Designing a nanobody against an ArsR family regulator

The target was an ArsR family transcriptional regulator from Actinomycetes, possibly a single domain of it.

Target sequence: MVDVFRALDDETRRLILDGLAERDGQTLFEICTMLTTRHGVGSSRQAISQHLAVLEDAGLVASERRGRTKVHHFNREPLAAIARRWPLTEEKPP

The binder was a nanobody of 114 residues, numbered sequentially rather than by an antibody scheme.

Starting sequence: QVQLVESGGGLVQAEGSLRLSCLVSGDTDFPNYMGWYRQAPGKQREFVARIFNSGITNYADSVRGRFTISKDNSKKTLYLQMGSLQPEDTAVYYCRLNTLYSYWGQGTQVTVSS

Modelled complex:
Amino acid sequence: MVDVFRALDDETRRLILDGLAERDGQTLFEICTMLTTRHGVGSSRQAISQHLAVLEDAGLVASERRGRTKVHHFNREPLAAIARRWPLTEEKPP
Amino acid sequence: QVQLVESGGGLVQAEGSLRLSCLVSGDTDFPNYMGWYRQAPGKQREFVARIFNSGITNYADSVRGRFTISKDNSKKTLYLQMGSLQPEDTAVYYCRLNTLYSYWGQGTQVTVSS
């Protein structure tokens, strides 16, 4: 089981999230194509599928079936949790 | 502190049904999804089902169509309705609360006899 911090500690996984932030709901094929054409990442389909499984177990990606295909969504809730743990504006009582 | 308490396990004959429950107590820190995992003797713990706050659900291929995950936020309870049970479904079933961290229950035994 992989937590959010370990899931984010990989450049390819961060590039996947960047791509989903730009266009949500992508298939594995679309993600692989984006990584190759935009970032020069030539990882195999199997390797990218493994990255997506890590992201999904950490809760950063939510996948769903759409007909015969599987699409992937960026789930930002874990990022909100990080911000709540270390907020940008600390509250200090007088 | 967060506590997860599973219930509903037991012995059932093949093709039978069970409904597992997981009661969440304590203050949870930013829940992301809840899920069920299982571990058969001598095997690694494996994913069964998860449900995100958005309502999106995922299932392992081995259980899709037979199991249904759901939750009742007012009762702070996660459910797994298990139908068409087979001996291969025999395992300890664990509830998981995924936040920034993962919280696990102690597990409930499900045994499916042929």

The site took in the target's N-terminus, a helix end carrying acidic E56 and D57, the turn at G59, the strand from V61 to R65, and the stretch from N75 to R85. Every structure here, and every gain, loss or tie, was computed rather than measured. Each candidate was built on the best design so far, the template, and compared with it.

The first candidate carried N58->S in CDR2, and the predicted verdict for binding was improvement. The asparagine had hydrogen-bonded to the backbone of target S63, whereas the serine bonded to target E56. A short hydroxyl side chain may have fitted better beside that carboxylate. This became the template.

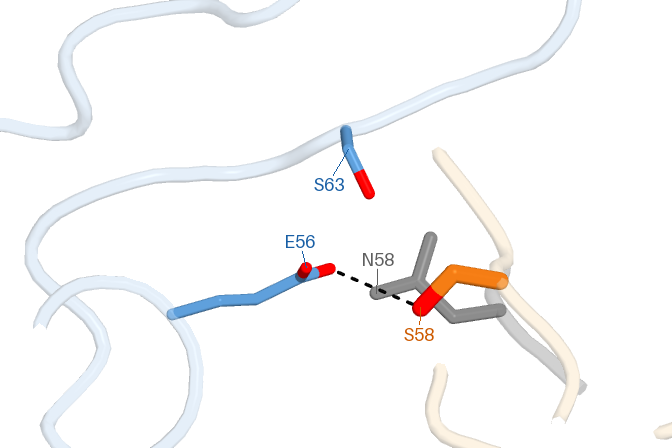
N58->S near target E56 and S63, with the old side chain gray, the new one orange and target residues blue. Only one of the repeated predictions is pictured each time, with dashes for its possible hydrogen bonds; the text goes by what most predictions agree on, which may be fewer bonds.

After Y33->R in CDR1, R50->H in CDR2 and N98->Q in CDR3, the binder was predicted to bind far more loosely. Y33 had lain against target D57 and G59, bonding to the D57 backbone, R50 had formed salt bridges with target E56 and D57, and N98 had only grazed the site. The variant could not be placed reliably, and no single edit could be blamed.

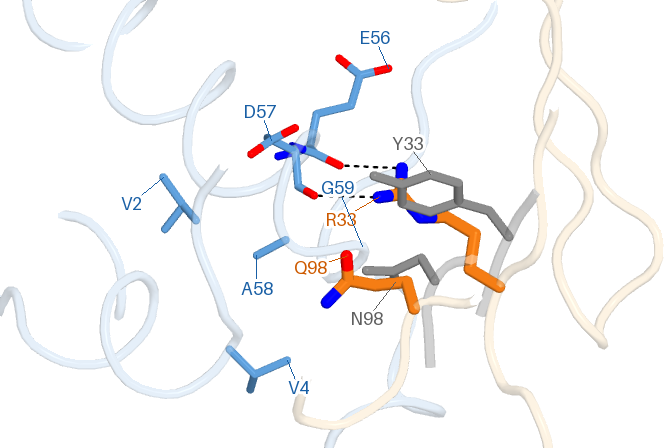
Y33->R and N98->Q, with target E56, D57, A58 and G59.

With N98->F alone, predicted affinity fell steeply. The asparagine had just brushed target D57, A58 and G59, yet the phenylalanine left no dependable bound structure. Perhaps there was too little room for a rigid ring.

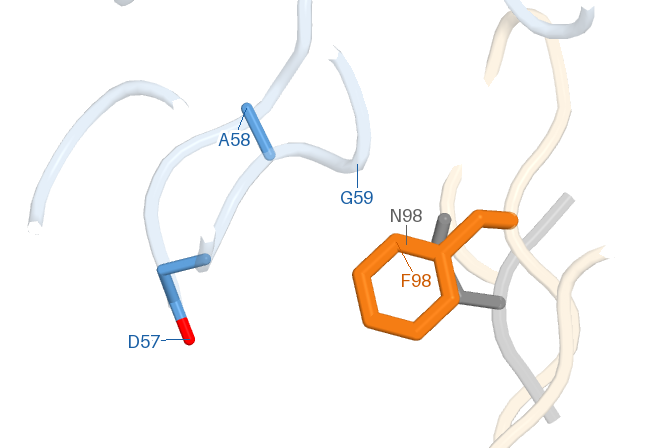
N98->F beside target D57, A58 and G59.

Against the template, the variant with F30->Y and Y33->N in CDR1 and the reversal S58->N lost heavily on predicted affinity. Y30 kept the contact with target R84 and added A81, N58 went back from target E56 to S63, and binder N98 gained bonds to the target backbone. But N33 gave up tyrosine's hold on target D57 and scarcely reached G59, a plausible cost, though not an isolated one.

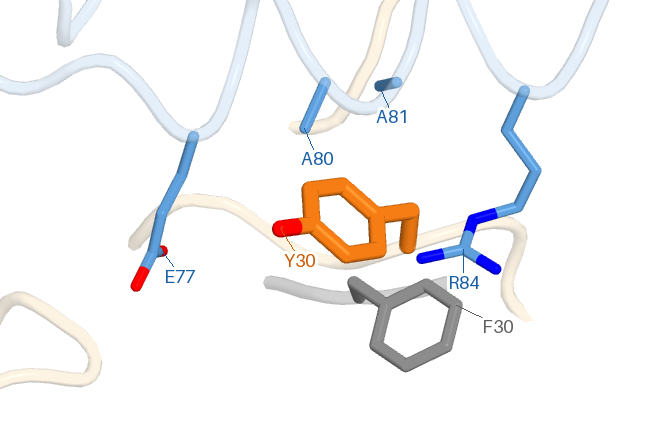
F30->Y with target E77, A81 and R84.

F52->I in CDR2 was predicted to reduce affinity greatly. The ring had rested on target G59 and A62, and with isoleucine no trustworthy complex emerged. Such small residues leave a shallow surface, which a flat ring probably covered better than a branched chain.

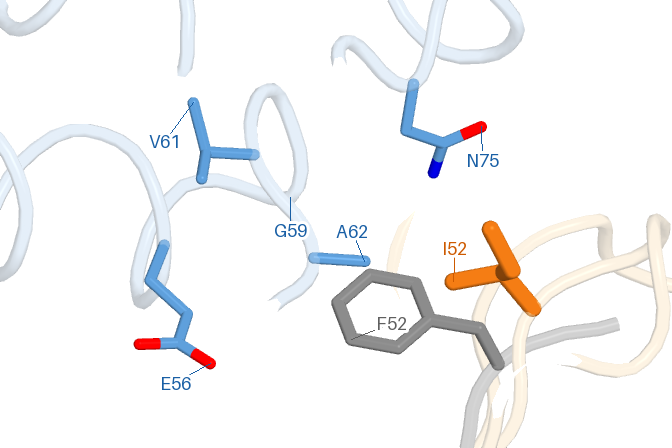
F52->I near target G59, A62 and N75.

Next came N32->K in CDR1, which stood far below the template in the predictions. The asparagine had sat against target P78, and the lysine variant had no reliable placement. A long, charged chain may have been hard to accommodate there.

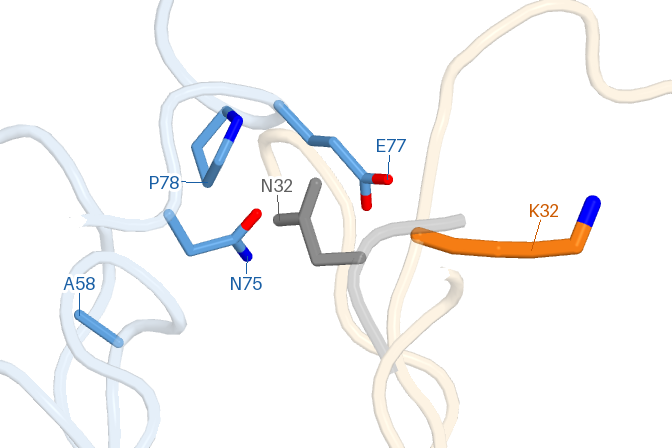
N32->K near target N75, E77 and P78.

When R96->F and Y101->D were introduced in CDR3, the computed verdict was improvement. Position 96 traded a salt bridge with target D57 for a greasy contact with target M1, which suits an aromatic ring. Position 101 turned a hydrogen bond with target R85 into a salt bridge. Either edit could have outweighed the contacts that binder F30, I56 and S58 lost with target R84, H73 and E56, respectively. Both entered the template.

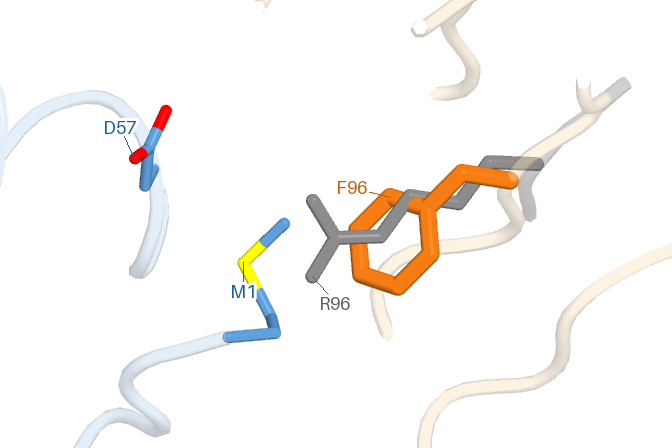
R96->F with target M1 and D57.

After Y33->W, the binder was expected to bind much more weakly. Tryptophan kept the bond to the target D57 backbone and added one to E56, which binder R50, F52 and S58 also engaged in new ways. However, it left target G59, and binder F52 left target N75. The larger ring may have disturbed the fit around the turn, despite the extra hydrogen bonds.

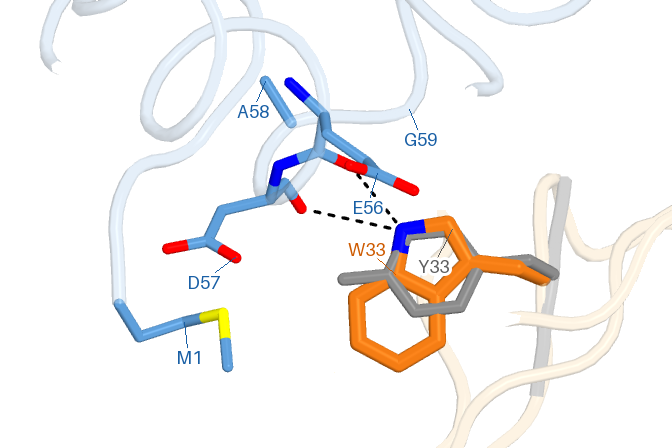
Y33->W with target E56, D57 and G59.

Once the binder carried R50->L, its predicted affinity dropped sharply. Leucine could not replace arginine's salt bridges with target E56 and D57, and no credible complex was found. Burying those acids without a partner was a likely penalty.

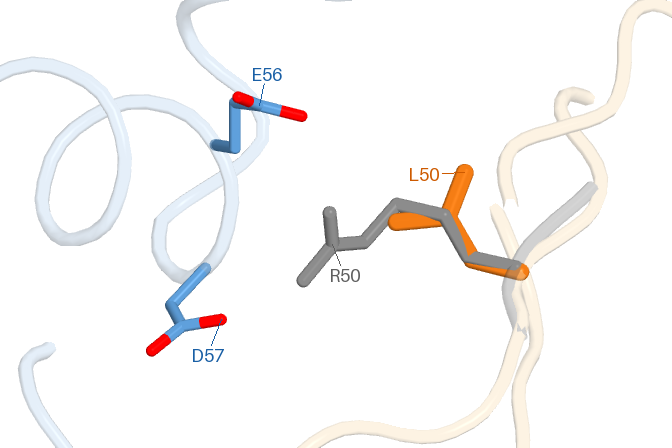
R50->L, laid onto the earlier design's pose, with target E56 and D57.

The variant with N32->I and N98->Y lost to the template by a wide margin on computed affinity. In the template, N32 touched target E77 and P78, and N98 bonded to the target D57 backbone. The variant's placement was uncertain. A ring at 98 recalled the phenylalanine result, but the isoleucine could also have contributed.

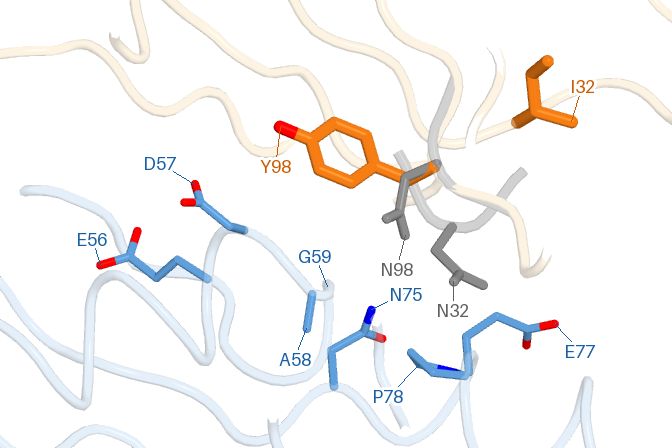
N32->I and N98->Y, laid onto the earlier design's pose, with target D57, E77 and P78.

N32->S with L100->N in CDR3 was predicted to weaken binding greatly. Besides shortening the residue beside target E77 and P78, this put a polar amide where leucine had nestled among target F5, A81, I82 and R85. That largely hydrophobic patch would be expected to prefer leucine, but with two edits and no reliable structure, the cause stayed open.

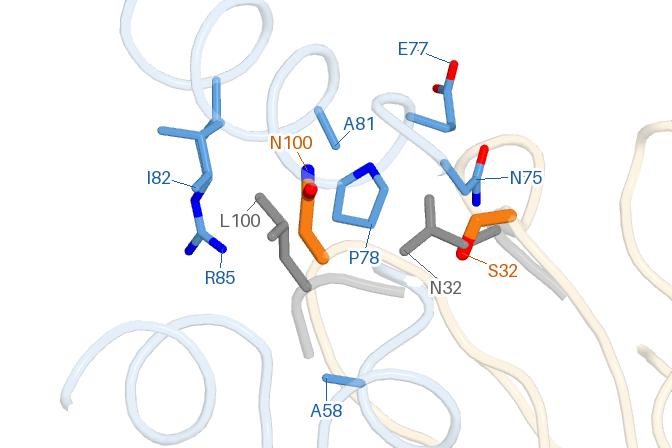
L100->N and N32->S, laid onto the earlier design's pose, with target P78, A81, I82 and R85.

The pair F52->Q and D101->E fell far short of the template in predicted binding. Glutamate preserved the salt bridge with target R85. Glutamine, however, left target G59 and only skimmed A62 and N75, all of which the ring had covered. Binder I56 also lost target A62, while binder Y37 gained contact with target D57. The missing ring seemed the likelier cause.

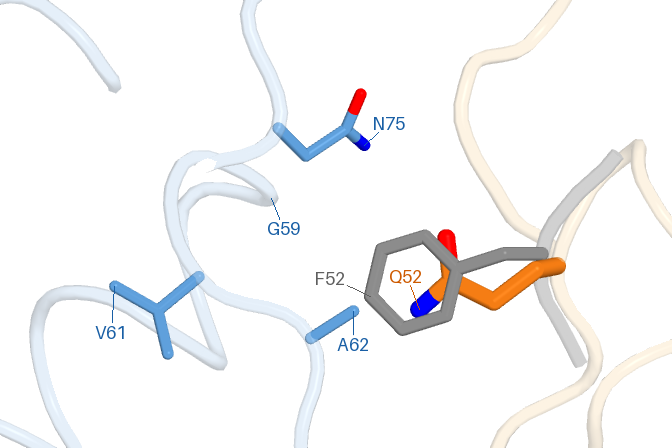
F52->Q with target G59, A62 and N75.

With F52->L and I56->V in CDR2, plus F96->L, the predicted verdict was impairment. All three side chains stayed hydrophobic but shrank. L52 hardly reached target A62 and N75, V56 lost its steady contact with A62, and L96 moved from target M1 to V2. Framework residues Y37 and W104 of the binder also left M1. Greasiness without enough reach was apparently insufficient.

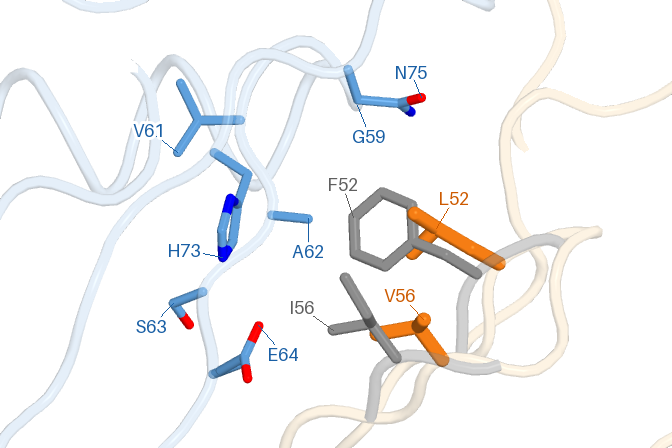
F52->L and I56->V with target G59, A62 and N75.

After Y33->K, R50->K and F96->Y, the binder was modelled as binding far more loosely. These edits replaced the ring on target D57 and G59, the arginine bridging E56 and D57, and the phenylalanine on M1. Although lysine kept the charge at 50, no dependable complex resulted, and the three effects could not be separated.

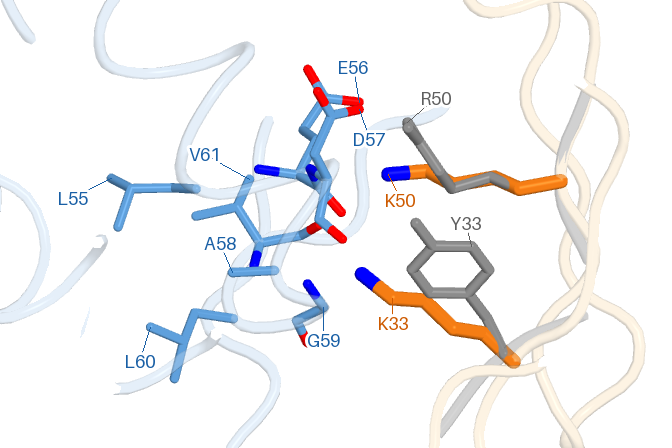
Y33->K and R50->K, laid onto the earlier design's pose, with target E56, D57 and G59.

When the binder carried T57->I in CDR2, its predicted affinity rose. Threonine had grazed target S63, and isoleucine merely grazed S63 and E64, so the contacts did not explain the gain. The edit was carried forward.

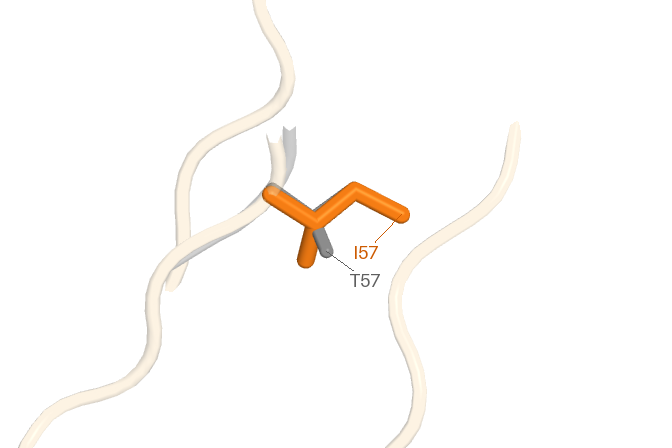
T57->I, with no target residue close enough to be drawn.

Against the template, the variant with F30->K and P31->I in CDR1 and N53->D in CDR2 won on predicted affinity. F30 had by then only brushed target E77 and R84, whereas K30 lay against E77. Opposite charges may have helped, although no salt bridge appeared. Positions 31 and 53 had no lasting target contact before or after. All three edits joined the template, their separate contributions unknown.

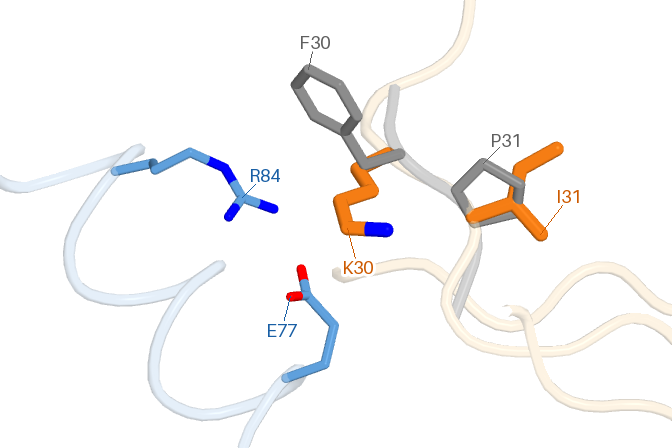
F30->K and P31->I with target E77 and R84.

Y33->R, F52->M and I56->R together were predicted to lower affinity greatly. They removed both rings flanking target G59 and put a charge where isoleucine had touched target A62. No reliable placement was found, perhaps because flexible chains covered this surface poorly.

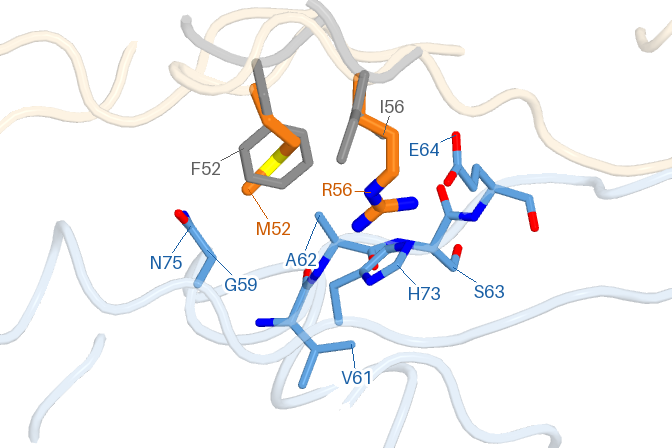
F52->M and I56->R, laid onto the earlier design's pose, with target G59, A62 and N75.

The set I56->V, L100->M and D101->G stood well below the template, with a large predicted loss. It trimmed the side chain on target A62, changed the one against target F5 and I82, and removed the acid paired with target R85. Glycine may also have loosened CDR3, but no trustworthy structure was available to tell these effects apart.

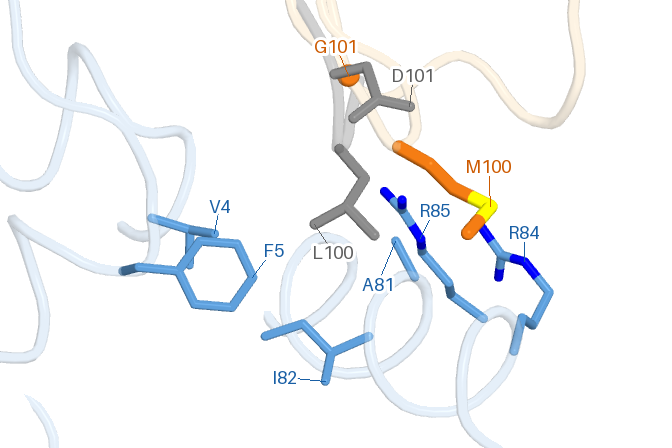
L100->M and D101->G, laid onto the earlier design's pose, with target F5, I82 and R85.

With N98->L, the predicted verdict was essentially no change. Leucine settled against target A58, where asparagine had made only glancing contact, while neighbouring contacts were reshuffled. Position 98 thus tolerated a hydrophobic residue, suggesting that size or shape had been phenylalanine's problem. The edit was not kept.

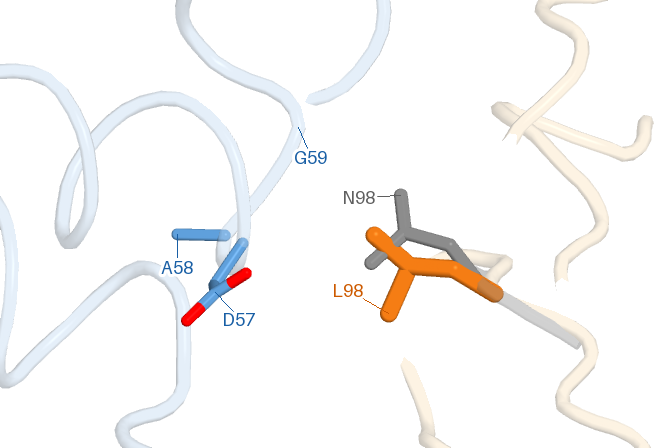
N98->L beside target D57, A58 and G59.

The best design overall therefore carried F30->K, P31->I, N53->D, T57->I, N58->S, R96->F and Y101->D. It was predicted to bind far better than the start, with a confidently modelled interface. Its S58 bonded to the target S63 backbone, so the earlier bond to E56 was not a fixed feature.

Final sequence: QVQLVESGGGLVQAEGSLRLSCLVSGDTDKINYMGWYRQAPGKQREFVARIFDSGIISYADSVRGRFTISKDNSKKTLYLQMGSLQPEDTAVYYCFLNTLDSYWGQGTQVTVSS

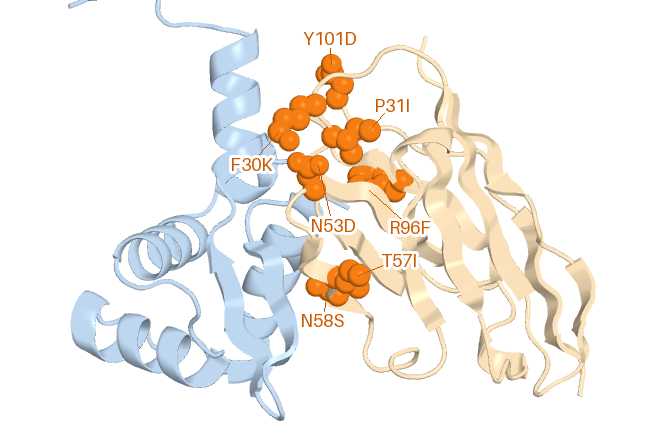
The final complex, with the target pale blue, the binder pale orange and side chains that differ from the start as orange spheres.

So what did this target want? The predictions favored tyrosine at binder position 33 and phenylalanine at 52 around target G59, arginine at 50 against target E56 and D57, and asparagine at 32 near target N75 and P78. Single replacements at each were very costly. They also favored serine at 58 and, for unclear reasons, isoleucine at 57.

On evidence from combined edits only, they favored hydrophobic residues at binder positions 56, 96 and 100, facing target A62, M1 and the F5 and I82 patch, respectively, along with aspartate at 101 for target R85 and lysine at 30 beside target E77. They argued against a ring at 98, a larger ring at 33, a long charged chain at 32, and giving up either the ring at 52 or the charge at 50.